Student: The target is a SecDF P1 head subdomain domain-containing protein: MRLHFALAIGAWIGAATASVFADPLSLSVTKAQATIDPGTGLPVLNLELTPDSRTAFGVWTSDLVGKQITVSIDGIPVISPVVREPIRAGKLQISGDSSMKQLQDWAQRITEGQSKIAVDLKTD

The starting binder is a nanobody: QVQLQESGGGLVQAGGSLRLSCAASGSDISRSLAGWYRQAPGKQREFVAISHRRTEDYAGSVKGRFTISRDNAKNTVYLQMNSLEPEDTAVYYCNVIKSAAQYWGQGTQVTVSA

Where do they meet?

Tutor: The site comprises the target's loop from Val20 to Ser26, helical residues between Asp52 and Asp63, and a neighbouring strand. Numbering runs sequentially along each chain, without an antibody scheme. Every structure and binding outcome here comes from computation rather than measurement.

Student: Trial 1 is I97K. How does it bind compared with the starting sequence?

Tutor: It is predicted to bind more tightly. In the binder's CDR3, Ile97 rests against target Leu25. Lys97 keeps that contact, reaches target Ala56 and forms a salt bridge with target Asp52, which also gains a hydrogen bond from binder Tyr37. Lysine's long hydrocarbon stem and charged tip probably suit this mixed surface, outweighing contacts lost at binder Lys98 and Ala100. This becomes the parent sequence, on which further substitutions are made.

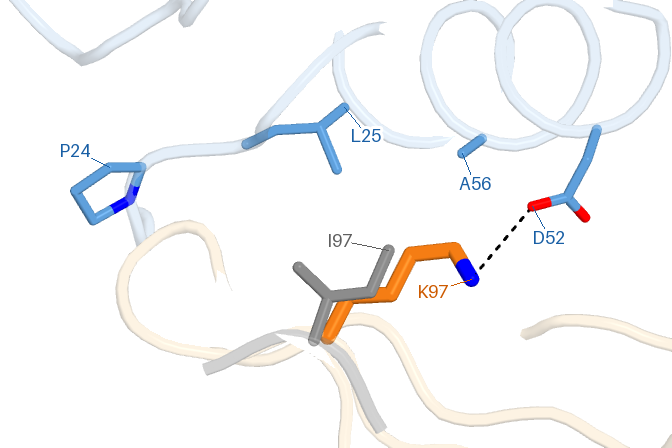
I97K, with the old side chain gray, the new one orange, and target Pro24, Leu25, Asp52 and Ala56 blue. In every panel, a dashed line is a polar contact in that particular model; the text goes by what most predictions agree on, which may be fewer bonds.

Student: In trial 2, is binding preserved, improved or reduced following L33W+T55R+K98R?

Tutor: Greatly reduced, by prediction, so the parent sequence stays. Beforehand, binder Leu33 sits in a hydrophobic patch, binder Thr55 hydrogen-bonds to target Asp63, and binder Lys98 pairs with target Asp23. The variant cannot be placed reliably on the target. Crowding is plausible, but no single substitution can be blamed.

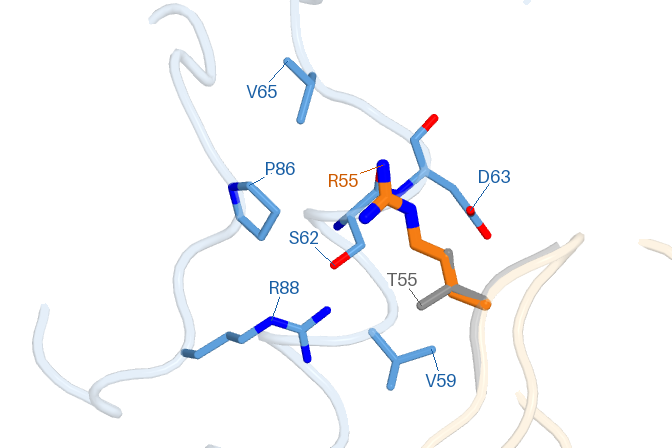
T55R, overlaid on the earlier pose, near target Val59, Ser62, Asp63 and Arg88.

Student: Is binding enhanced by H52G in trial 3?

Tutor: Yes, predicted binding is enhanced, and the substitution is carried forward. In CDR2, binder His52 lies against target Val59, Trp60 and Asp63, hydrogen-bonding to the last. Gly52 only grazes Val59 and Asp63, so its contacts don't explain the gain. Perhaps removing the ring lets the CDR2 backbone settle against the helix.

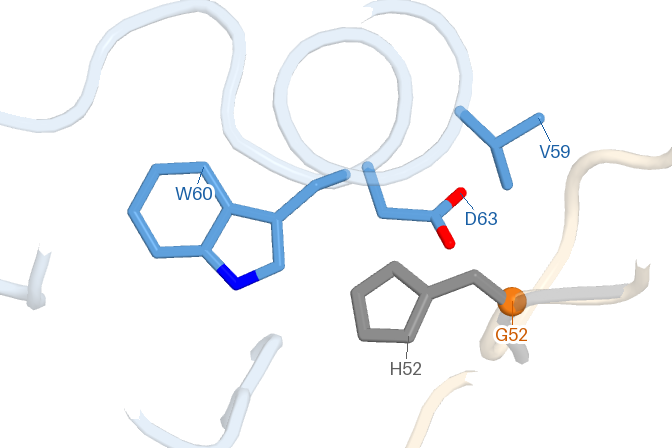
H52G beside target Val59, Trp60 and Asp63.

Student: How does L33K, trial 4, compare with the parent sequence?

Tutor: It is expected to underperform by a wide margin and is discarded. Leu33, in the binder's CDR1, nestles against target Leu25, Ala56 and Trp60. With lysine, no dependable arrangement emerges, probably because burying a charge among those nonpolar groups is costly.

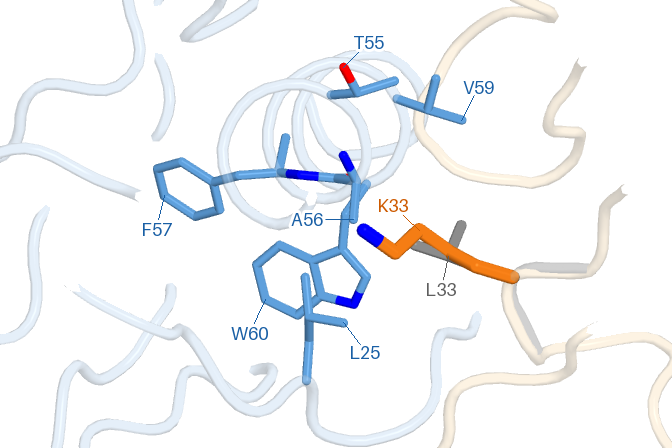
L33K, overlaid on the earlier pose, near target Leu25, Ala56, Val59 and Trp60.

Student: Trial 5 is S51T. Does binding drop?

Tutor: No, it holds steady in the prediction. Either side chain leaves this CDR2 residue only brushing target Val59, so the extra methyl group seems to have little to do. Ser51 stays.

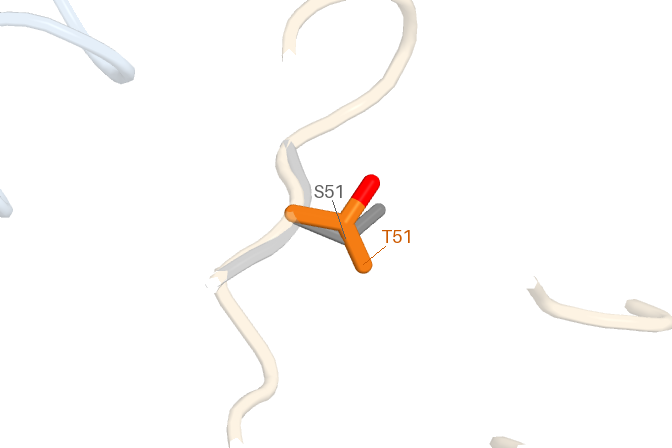
S51T, with no target residue close enough to be drawn.

Student: How does the T55S variant bind in trial 6?

Tutor: It is modelled to bind much as the parent sequence does, and is not adopted. Binder Ser55 gives up threonine's packing against target Val59 and Ser62 but retains both hydrogen bonds to target Asp63, one involving backbone. That suggests the bonds matter more than the methyl group.

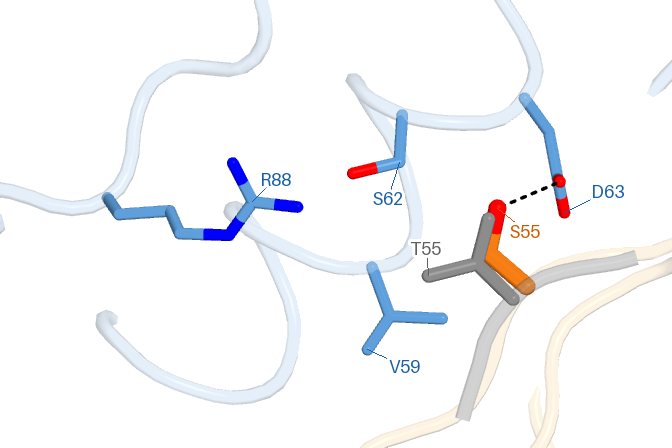
T55S beside target Val59, Ser62 and Asp63.

Student: Does L33T preserve, improve or reduce binding in trial 7?

Tutor: It sharply reduces predicted binding, so Leu33 stays. Binder Thr33 loses leucine's contacts with target Leu25 and Ala56 and scarcely reaches Trp60. Target Asp52 also loses its salt bridge to binder Lys97 and its hydrogen bond to binder Tyr37. Threonine is probably too short and polar for this patch.

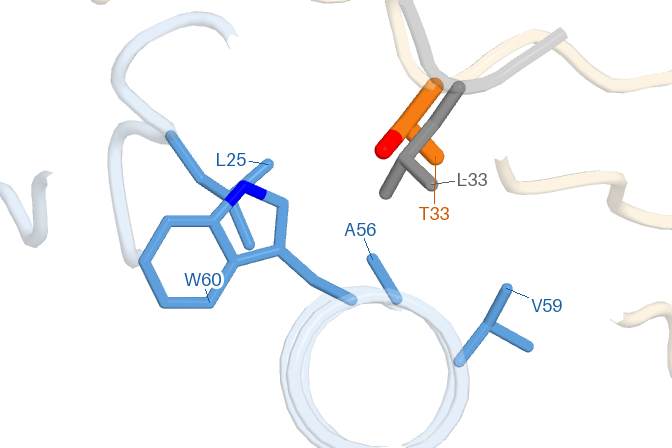
L33T facing target Leu25, Ala56, Val59 and Trp60.

Student: Does Q102E enhance binding in trial 8?

Tutor: No, computed binding is essentially unaltered, and Gln102 remains. This CDR3 residue hardly meets target Asp52. Glutamate puts a like charge nearby, perhaps tolerated because the position is peripheral. Binder Arg53 meanwhile gains contact with target Phe21.

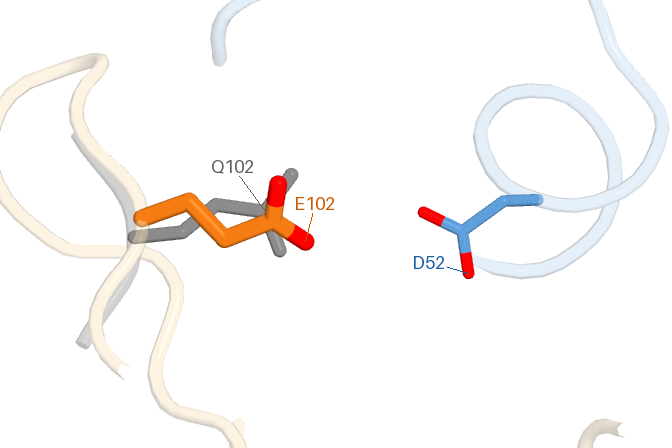
Q102E near target Asp52.

Student: How does R53W+T55W+E56L affect the binder in trial 9?

Tutor: It is predicted to fall far short of the parent sequence and is rejected. Binder Trp53 lies against target Asp63, whereas arginine touches target Val20. Binder Trp55 loses threonine's contact with target Val59 and its side-chain hydrogen bond to Asp63, while position 56 stays marginal. The binder shifts, possibly to accommodate two large rings, though the individual effects cannot be separated.

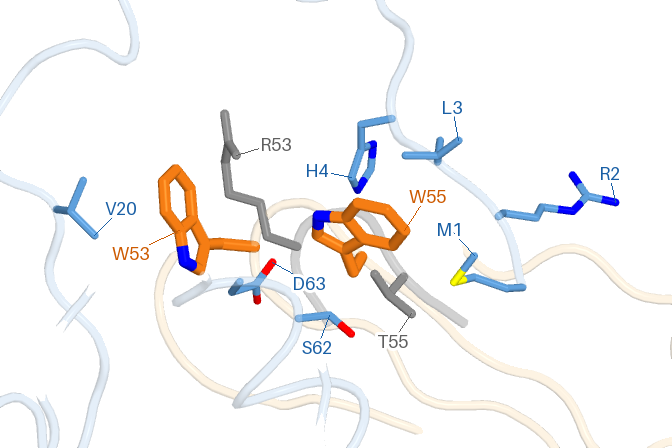
R53W+T55W with target residues including Val20, Ser62 and Asp63.

Student: Does binding drop with R54N in trial 10?

Tutor: No, it is expected to stay level. Binder Arg54 and Asn54 both make a backbone hydrogen bond to target Asp63, which probably explains why the side chain matters little. Arg54 is retained.

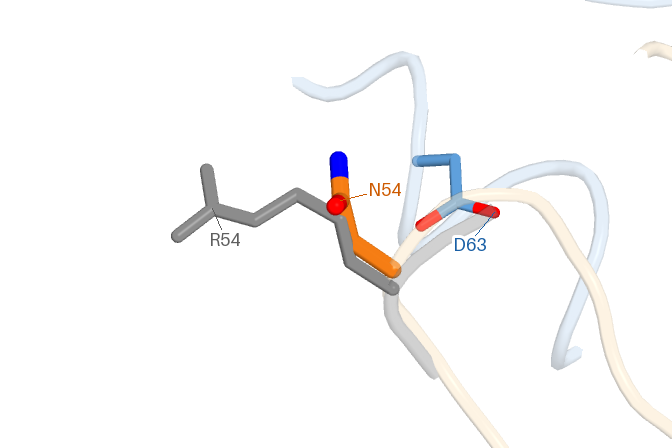
R54N beside target Asp63.

Student: Trial 11 is R31S. How does that variant bind?

Tutor: About like the parent sequence, by prediction, so it is not kept. In CDR1, binder Ser31 trades arginine's contact with target Phe21 for Val20 and Ala22, and adds a hydrogen bond to target Asp23. The backbone pairing with Asp23 persists, and binder Arg53 picks up Phe21, so the changes may balance.

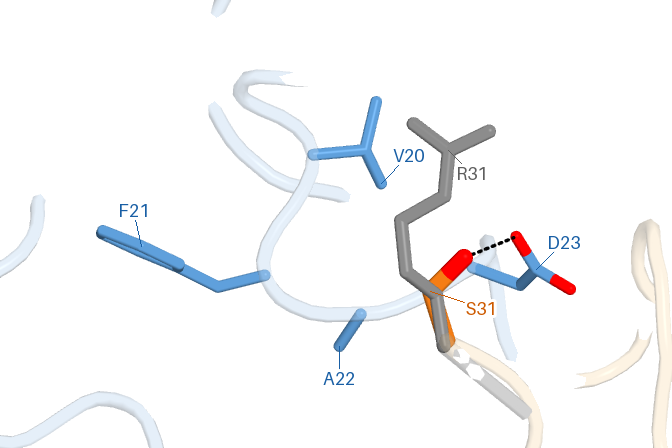
R31S along target Val20, Phe21, Ala22 and Asp23.

Student: Is binding preserved, improved or reduced by R53V in trial 12?

Tutor: Preserved, as modelled, and Arg53 stays. Binder Val53 still touches target Val20 and keeps the backbone hydrogen bond to target Asp63, although binder Ala100 loses its packing against target Pro24. A positive charge at position 53 appears dispensable.

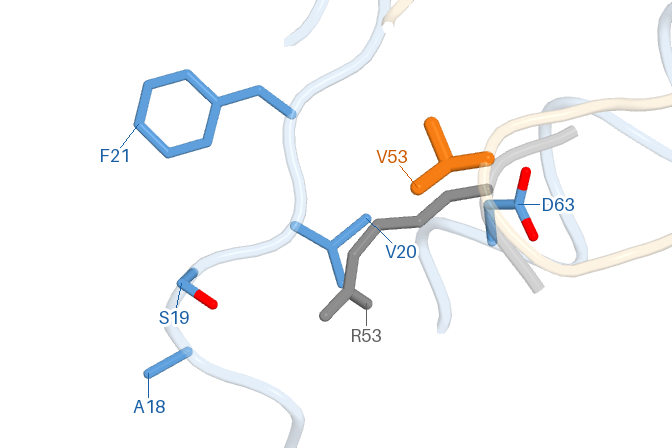
R53V near target Ser19, Val20, Phe21 and Asp63.

Student: Is binding enhanced by R54H+T55Y+S99Y in trial 13?

Tutor: No, predicted binding is diminished, and the parent sequence stands. Binder His54 keeps its backbone bond to target Asp63, but binder Tyr55 loses both of threonine's hydrogen bonds there. In CDR3, Tyr99 replaces a barely engaged serine and takes over the backbone pairing with target Pro24, while binder Ala100 loses its contacts with target Pro24 and Ser26. Either region could be responsible.

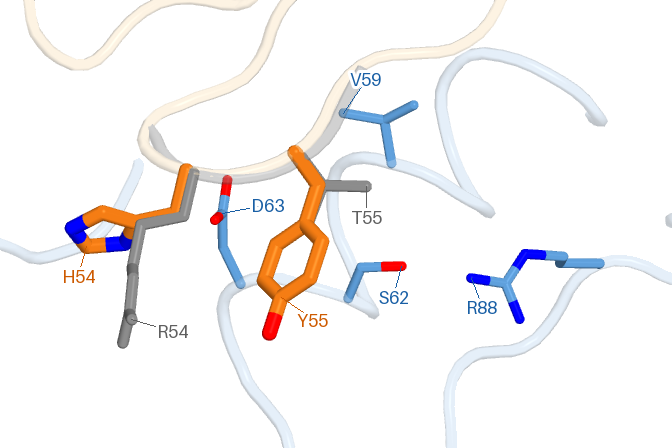
R54H+T55Y near target Val59, Ser62, Asp63 and Arg88.

Student: How does E56D measure up in trial 14?

Tutor: It probably matches the parent sequence, going by the prediction. Binder Glu56 only skims target Val59, and the shorter aspartate makes no consistent contact, so there seems little to lose. Glu56 remains.

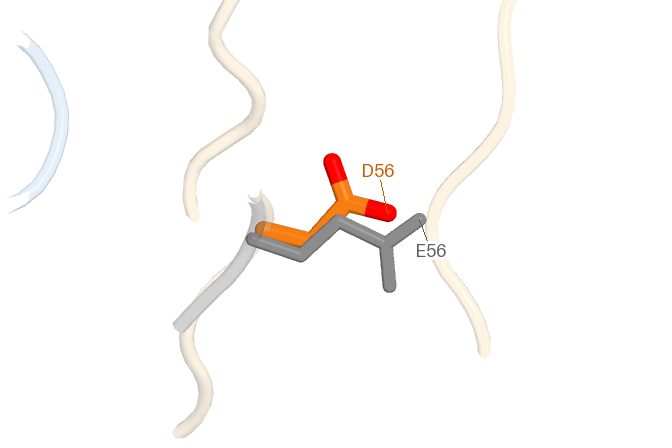
E56D, with no target residue near enough to appear.

Student: Trial 15 is G52D. Does binding drop?

Tutor: Yes, predicted binding drops steeply, so Gly52 stays. Like glycine, the new aspartate makes only glancing contacts, but the binder shifts. Binder Arg53 and Arg54 lose their backbone bonds to target Asp63, and binder Ser32 loses its bond to target Asp23. Since the larger histidine can occupy this position, repulsion from Asp63 is a likelier cause than size alone.

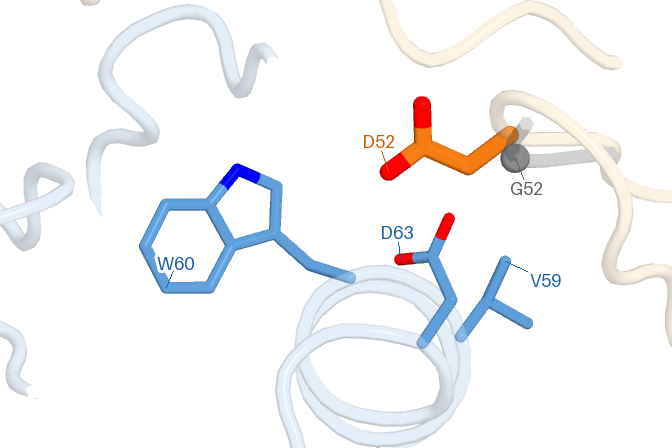
G52D facing target Val59, Trp60 and Asp63.

Student: How does R31N+T55S+A100L bind in trial 16?

Tutor: It is predicted to bind more tightly than the parent sequence, and all three substitutions are kept. Binder Asn31 retains arginine's contacts and adds target Ala22, while binder Arg53 gains target Phe21. Binder Ser55 sheds packing but keeps its bonds to target Asp63. Binder Leu100 loses alanine's backbone pairing with target Pro24, yet extends its packing from Pro24 and Ser26 to target Leu25 and Ala118. That wider nonpolar contact may help. T55S alone changes little, but neither of the other substitutions is isolated.

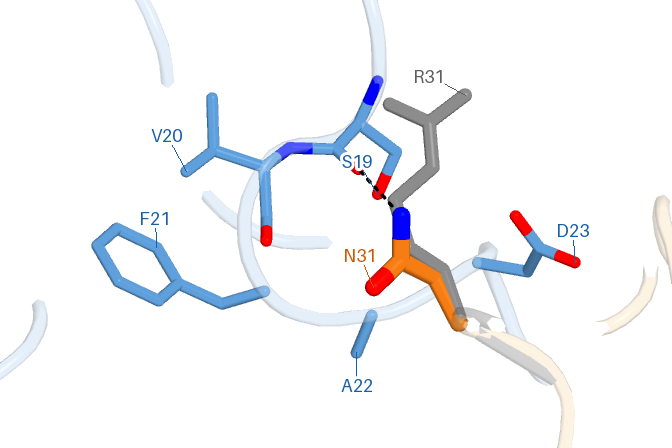
R31N beside target Val20, Phe21, Ala22 and Asp23.

Student: Which design is best overall?

Tutor: The one from trial 16, carrying R31N+H52G+T55S+I97K+A100L. It is predicted to be far better than the start, with a confidently modelled interface: QVQLQESGGGLVQAGGSLRLSCAASGSDISNSLAGWYRQAPGKQREFVAISGRRSEDYAGSVKGRFTISRDNAKNTVYLQMNSLEPEDTAVYYCNVKKSLAQYWGQGTQVTVSA

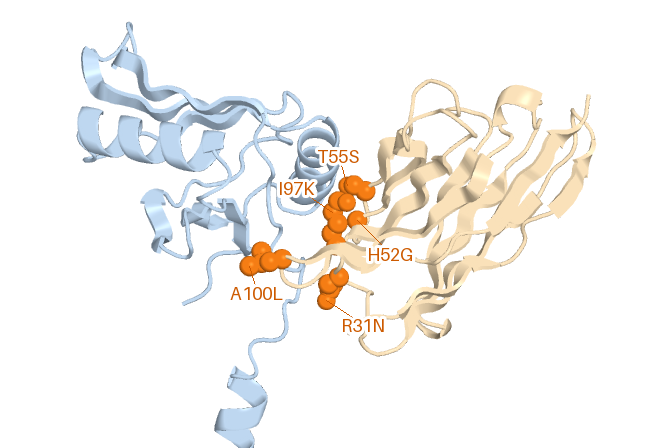
The final complex, with the target pale blue, the binder pale orange and side chains that differ from the start as orange spheres.

Student: What does this target want from a binder?

Tutor: The predictions favor a hydrophobic centre, with binder Leu33 against target Leu25, Ala56 and Trp60, and binder Phe47 and Ile50 lying along the helix. Around it, the target's aspartates take polar partners: Asp52 pairs with binder Lys97 and Tyr37, and Asp23 with binder Lys98, Ser32 and the backbone at position 31. Target Asp63 makes backbone hydrogen bonds with binder positions 53 to 55, an arrangement that seems best served by glycine at 52 and a small hydroxyl side chain at 55. Leucine at binder position 100 fits as part of the best combination, while positions 31, 51, 53, 54, 56 and 102 tolerate the single substitutions tried.

In the binder, the predictions disfavor lysine or threonine at 33 and aspartate at 52. Bulky side chains at 55 also look risky, though that evidence comes only from combined substitutions.